Interviewer: How does a small protein grip a helical surface where aromatic and leucine side chains, which favor burial, lie beside arginines, which favor water or polar partners? Our target is a catalase from the Terrabacteria group, possibly just one domain: MDFWGHLKTVNHHRALVRKYCFRLGLYWQGLTHDLSKYSPVEFWAGVKYFQGDHSPNDAQRKARGYSASWMHHKGRNRHHFEFWTDYGPEGIQGVEMPAKYVAEMFCDRLAASKVYRGADFDPGDPYKFFLRGRDKRLLLHPATSALLETILVKLRDEGEDAAFDYIRREVLKKKA

The starting design is a 68-residue minibinder: QLSPEERAAYEKEAKMLEKKARDYGRKNGKSPARVDRLIRKAISLLGPLFLPDVANMAYEAVVAILNQ

Predicted structure:
């Protein structure tokens, strides 16, 4: 249990995502990114299950069989593909994420990788994480997965400036 | 739903945002009406949140938009 440790982690992550979103012209998305983490359900779970080096939601899930914090979070944050689900012919299915939320999801994943890896961060790390979790993301729409993969491969192969430029020009279709 | 303390903190942050953004707009020749619309949007999006530096975070977004 660590109040200040959790608060600092949340604030640091949000600041980094906001910086990346602002590079993409996603100003309101950057401002509001993860505000639900300050809600009672999410914040106090983060304090109680604080780990420092990995998600408190994983610790809550291990302790309780599910994460109420994560359930609250995914239902309120459009930058998570789990928000984009609906009924389909074979049950609950993934819905394609709007491009601006795929861009925010990328910023979120880049920021998380930077925080987790610290000085050891490599531009290929976000794509390695993407590949590791592929079999677990059953509700990720194929078009969303393909777009995110394209962006992550560009980050790995060409670096951050190229990836952000690609997102602005080709994903968000912003004028130069 | 807000305690008196939470309401006071929210009002302080909202007033700080208003002052900072209006001062910026005047100094930089931005339309007062556009500045006020962005202030209202930021306040609406943040809601009655009790956060450190809320006014500063919202101010950064307002300034970035005014310069886009």
């Amino acid at each position: 249990m660590d109040f200040w440790g959790h608060l600092k982690t949340v604030n640091h992550h949000r600041a980094l995502v906001r910086k990346y979103c602002f590079r993409l012209g996603l100003y309101w998305q950057g401002l509001t990114h993860d505000l639900s983490k300050y809600s009672p359900v999410e914040f106090w779970a983060g304090v109680k299950y604080f780990q420092g080096d990995h998600s408190p939601n994983d610790a809550q899930r291990k302790a309780r069989g599910y994460s109420a914090s994560w359930m609250h979070h995914k239902g309120r944050n459009r930058h998570h593909f789990e928000f984009w689900t609906d009924y389909g012919p074979e049950g609950i299915q993934g819905v394609e994420m709007p491009a601006k939320y795929v861009a925010e999801m990328f910023c979120d994943r880049l920021a998380a990788s930077k925080v987790y890896r610290g000085a050891d961060f490599d531009p290929g790390d976000p794509y390695k994480f993407f590949l590791r979790g592929r079999d677990k993301r059953l509700l990720l729409h194929p078009a969303t997965s393909a777009l995110l993969e394209t962006i992550l491969v560009k980050l790995r192969d060409e670096g951050e400036d190229a990836a952000f430029d690609y997102i602005r020009r080709e994903v968000l279709k912003k004028k130069a | 739903q807000l305690s008196p303390e939470e309401r006071a903190a929210y009002e302080k942050e909202a007033k700080m945002l208003e002052k900072k953004a209006r001062d910026y707009g005047r100094k930089n020749g931005k339309s007062p009406a556009r500045v006020d619309r962005l202030i209202r949007k930021a306040i609406s999006l943040l809601g009655p949140l009790f956060l450190p530096d809320v006014a500063n975070m919202a101010y950064e977004a307002v300034v970035a938009i005014l310069n886009q």

Designer: Every structure and binding outcome here comes from computed models of the complex, with nothing measured. Each trial mutates the best binder so far, the template, and is compared with it.

Interviewer: Does the A42Y/L49M/Q68Y variant bind more tightly than the starting design?

Designer: No, predicted binding is far weaker. Binder A42, in helix 2, rests against target W28, while the binder's loop residues L49 and Q68 graze target L35 and Y27, respectively. Tyrosine may be too bulky at 42, but the variant has no reliable pose in which to check that.

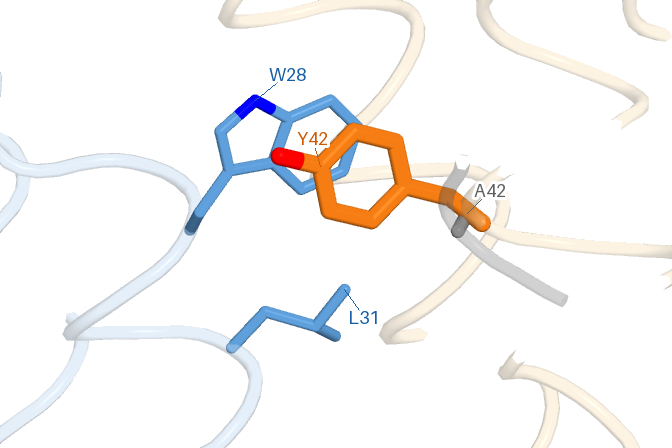
A42Y laid onto the template's pose near target W28 and L31, with the old side chain gray, the new one orange and target residues blue. Only one of the repeated predictions is pictured each time, with dashes for its possible hydrogen bonds; the discussion ignores those that don't recur across predictions.

Interviewer: Is binding preserved, improved or reduced following M57E/Q68N?

Designer: Improved, in the prediction. In binder helix 3, M57 only lies against target R18, whereas glutamate keeps that contact and forms salt bridges with target R14 and R18. Binder N68 settles against target Y27 and hydrogen-bonds to it. Either could help, and both enter the template.

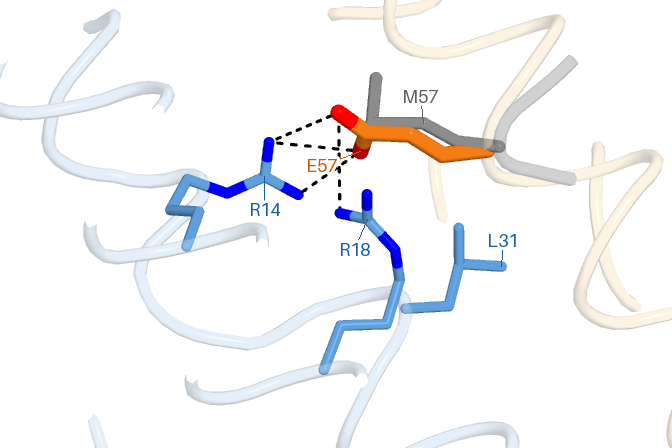
M57E beside target R14, R18 and L31.

Interviewer: My colleague thinks K41V/A61V/N68E binds more poorly than the template. Is that true?

Designer: Yes, predicted binding falls sharply, leaving no dependable pose. In the template, binder K41 touches target W28, and binder A61 meets target F22 and L31. Branched valines might fit badly, or glutamate at 68 might forfeit the hydrogen bond to target Y27.

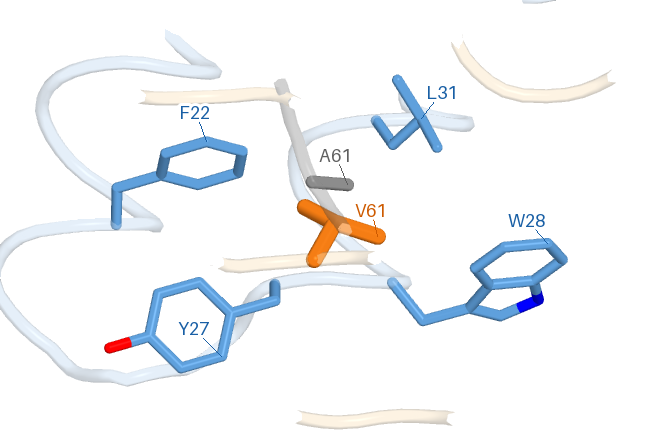
A61V among target F22, Y27, W28 and L31.

Interviewer: Does A42Y/L45Y tighten binding?

Designer: No, it is predicted to weaken it. Binder Y42 reaches target Y27 and L31 as well as W28, but Y45 keeps only W28, losing leucine's contact with target T32. The pose shifts, and binder E57 loses its salt bridge to target R14. I infer that the two rings push the binder out of place.

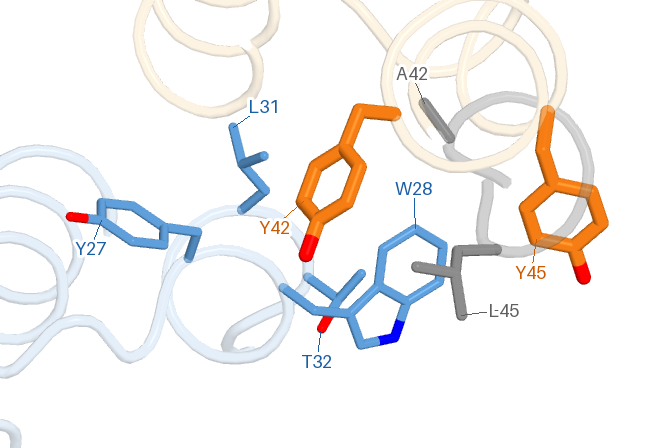
A42Y/L45Y near target Y27, W28, L31 and T32.

Interviewer: What happens to binding with L45F/E57Q/E60N?

Designer: It is greatly reduced in the model, with no trustworthy pose. Phenylalanine enlarges the binder side chain facing target W28 and T32. The other mutations remove negative charges: binder E57 pairs with both target arginines, and E60 skims target R18 and F22. Crowding, lost attraction or both could be responsible.

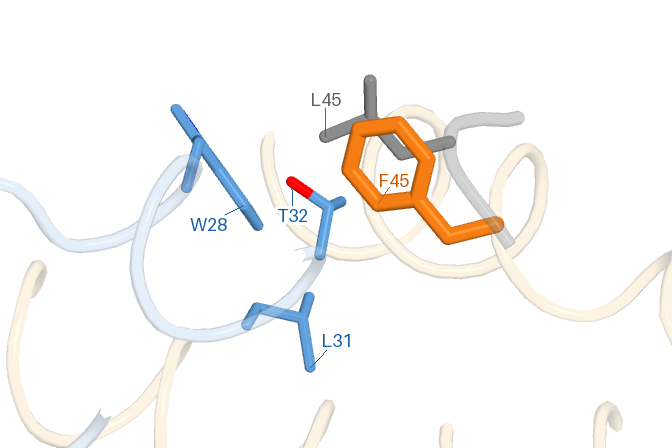
L45F laid onto the template's pose near target W28, L31 and T32.

Interviewer: My colleague expects poorer binding from E57W/A64L/I65Y. Do you agree?

Designer: Yes, the prediction is far poorer, and the pose uncertain. Tryptophan cannot make binder E57's salt bridges. In the template, binder A64 already meets target F22 and Y27, and binder I65 meets Y27 and W28, so larger residues may overfill this face of helix 3.

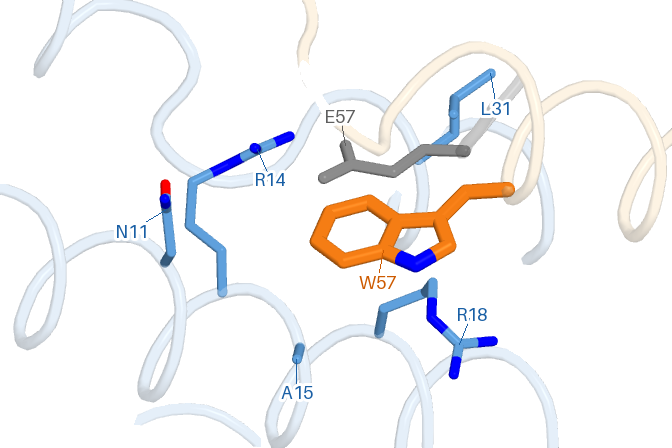
E57W near target N11, R14, A15, R18 and L31.

Interviewer: Is L38V/A64L a tighter binder than the template?

Designer: No, computed binding is much weaker, with no convincing placement. Valine shortens a helix 2 side chain that reaches target W28, while leucine adds bulk opposite target F22 and Y27. A64L now features in two large losses, though never alone.

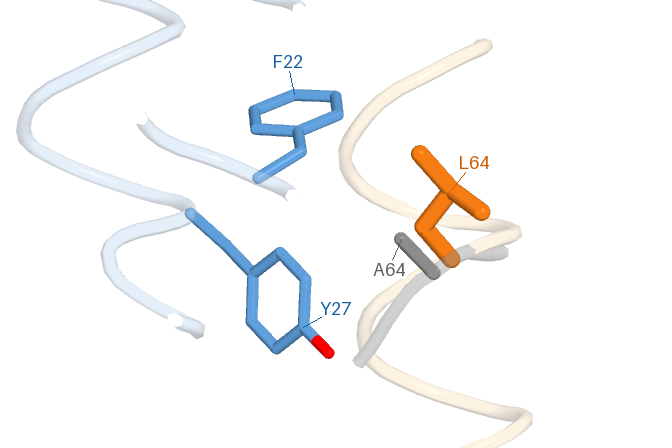
A64L beside target F22 and Y27.

Interviewer: Does V54W/E57M preserve, improve or reduce binding?

Designer: It reduces predicted binding. Binder V54, in helix 3, sits against target L35, but tryptophan finds no lasting contact. Methionine at 57 still touches target R18 but gives up both salt bridges. Making this face more hydrophobic does not appear to be enough.

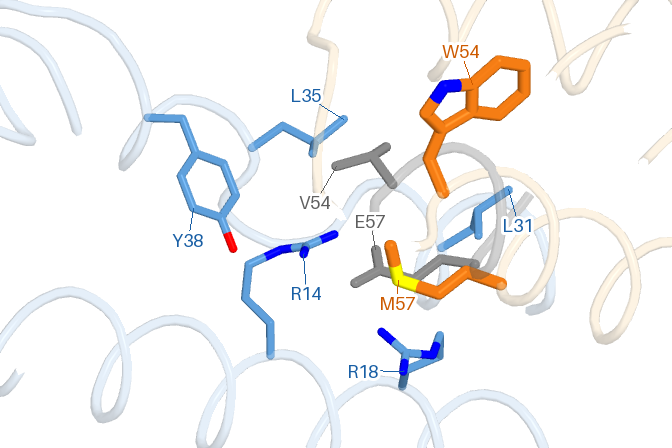
V54W/E57M near target R14, R18, L31, L35 and Y38.

Interviewer: Is my colleague right to suspect that A42Y/E57W weakens binding?

Designer: Yes, the predicted loss is large, and no pose is credible. The likely costs are crowding at target W28 and the missing salt bridges to R14 and R18, though their shares cannot be separated.

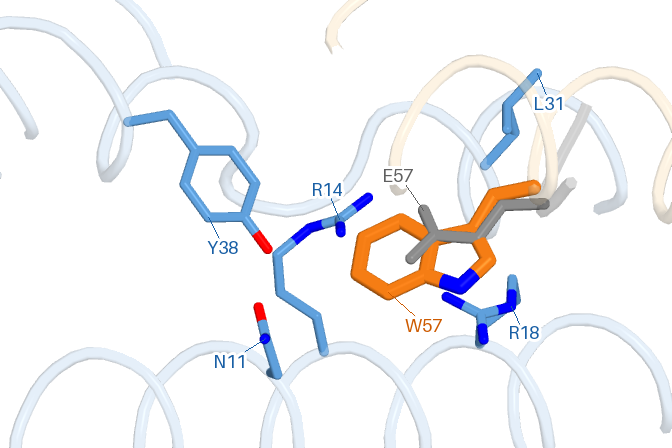
E57W laid onto the template's pose near target N11, R14, R18, L31 and Y38.

Interviewer: Does E57R/A64Y bind more tightly?

Designer: No, it is modelled as far weaker, without a settled pose. Arginine at 57 would bring positive charge toward target R14 and R18, plausibly turning attraction into repulsion. Tyrosine at 64 may also crowd target F22 and Y27.

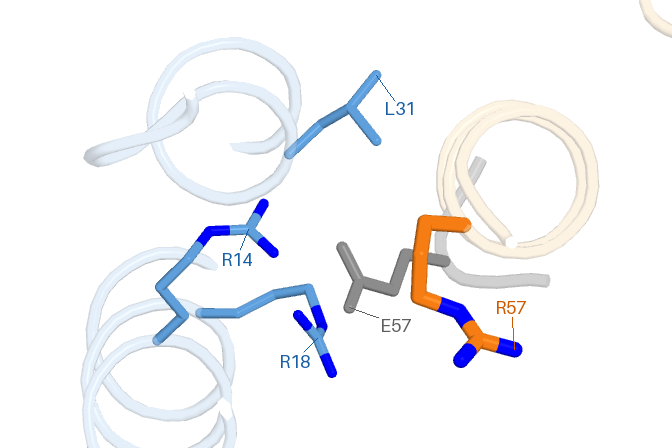
E57R beside target R14, R18 and L31.

Interviewer: How does binding fare after K41E/D53I/A61T?

Designer: It is predicted to improve greatly, and all three mutations join the template. Binder T61 keeps alanine's contacts with target F22 and L31 and adds Y27 and W28. Binder I53, in helix 3, rests on target N11, which aspartate only brushes. Position 41 still meets target W28, though binder L38 loses that contact. Threonine may fill spare room, but similarly sized valine belongs to a much poorer variant, so its hydroxyl or the accompanying mutations may matter.

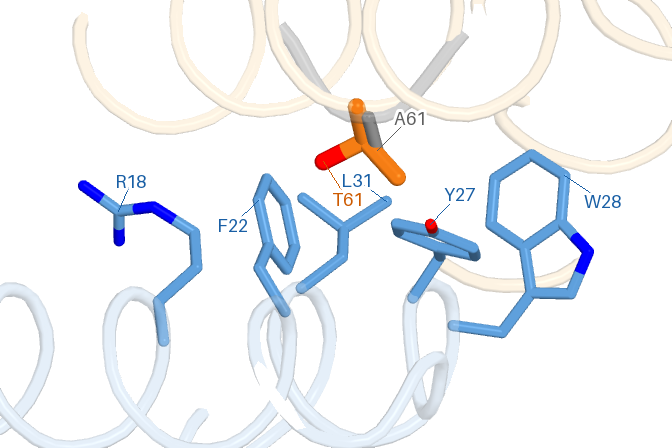
A61T among target R18, F22, Y27, W28 and L31.

Interviewer: My colleague thinks I43L/V62I binds more poorly. What is your opinion?

Designer: It is predicted to bind more strongly, and becomes the template. Direct contacts don't explain why: binder position 43, in helix 2, has no steady target contact, and 62, in helix 3, only grazes target W28 before and after. Elsewhere, binder F50 gains target L35 and Y38, binder I53 trades target N11 for Y38, and binder L46 and L49 leave target L35. The binder's own packing may be adjusting.

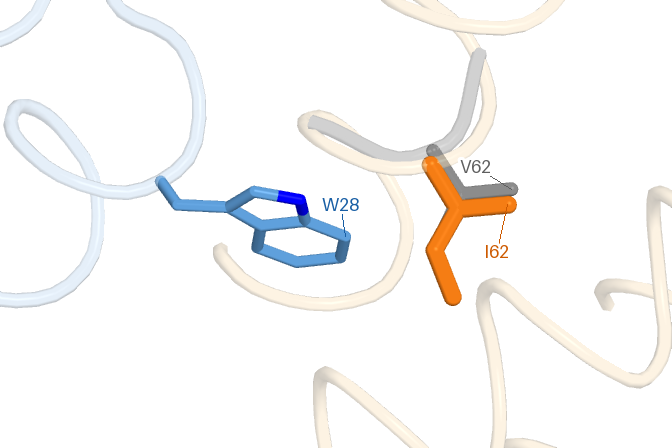
V62I near target W28.

Interviewer: Does E41R/F50M strengthen binding?

Designer: No, predicted binding is essentially unchanged, so the template stays. Position 41 touches target W28 with either charge, perhaps through the side chain's hydrocarbon stretch. In the binder's loop, M50 keeps target Y38 but lets go of L35.

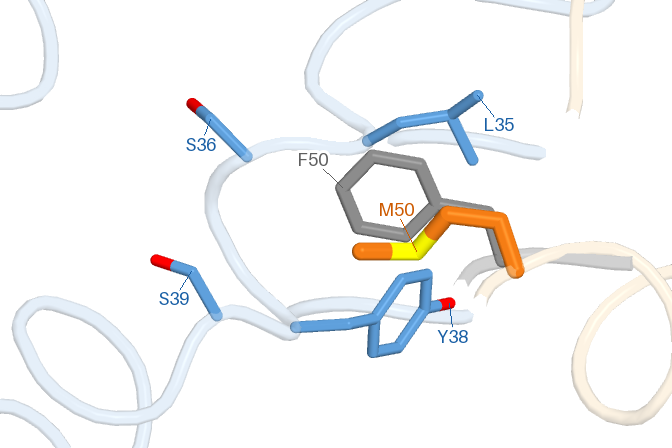
F50M near target L35, S36, Y38 and S39.

Interviewer: Is binding preserved, improved or reduced with A42V/I65W?

Designer: Greatly reduced, by the prediction. Binder V42 still meets target W28, and binder W65 still meets Y27 and W28, while binder A58 loses target L31. These contacts hardly explain so large a drop, though extra bulk may strain the fit.

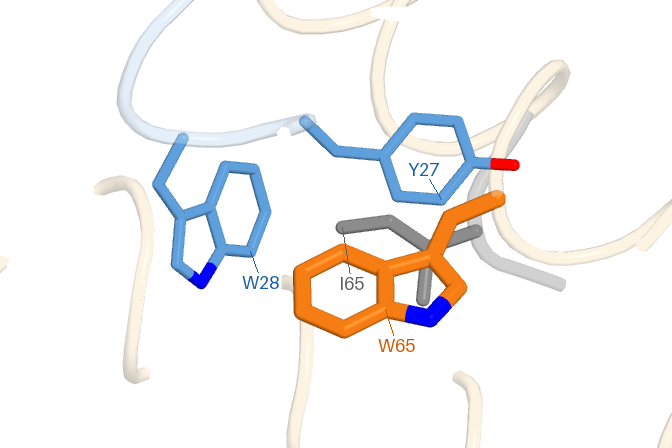
I65W beside target Y27 and W28.

Interviewer: Would E41K/E57Q bind more poorly, as my colleague believes?

Designer: No, computed binding is comparable, and the template is kept. Binder K41 still touches target W28, and Q57 replaces the salt bridges with hydrogen bonds to target R14 and R18. This suggests that a neutral polar partner can serve here, and that the loss with L45F/E57Q/E60N involves its other mutations or its different template.

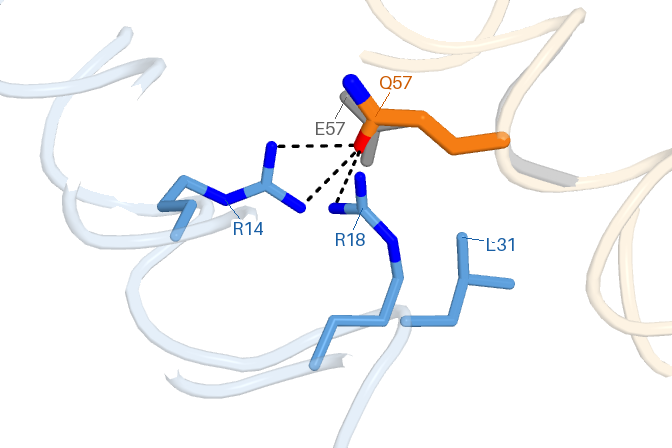
E57Q beside target R14, R18 and L31.

Interviewer: Which design ranks best overall?

Designer: The one carrying K41E/I43L/D53I/M57E/A61T/V62I/Q68N, with a confidently modelled interface and far better predicted binding than the start: QLSPEERAAYEKEAKMLEKKARDYGRKNGKSPARVDRLIREALSLLGPLFLPIVANEAYETIVAILNN

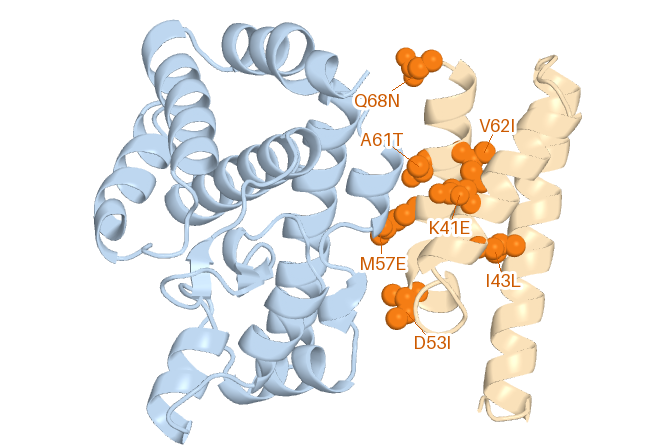
The whole final complex, with the target pale blue, the binder pale orange and side chains that differ from the start as orange spheres.

Interviewer: What does this target want from a binder?

Designer: The predictions favor close, mostly nonpolar packing with well-placed polar partners. From binder helix 2, L38, A42 and L45 gather around target W28 in the final model, and L46 covers target L31. From helix 3, T61, A64 and I65 fit the patch formed by target F22, Y27 and W28, while A58 meets target L31. Binder F50, I53 and V54 cover the area around target L35 and Y38.

For polar partners, they favor glutamate or glutamine at binder position 57, facing target R14 and R18, and asparagine at 68, hydrogen-bonding to target Y27. Binder position 41 appears to accept either charge.

They disfavor enlarging the binder's alanines at 42 and 64, putting aromatic rings at 45, 54 or 65, and offering the target's arginines a hydrophobic or positive residue at 57. Because the mutations come in groups, each of these preferences remains an inference.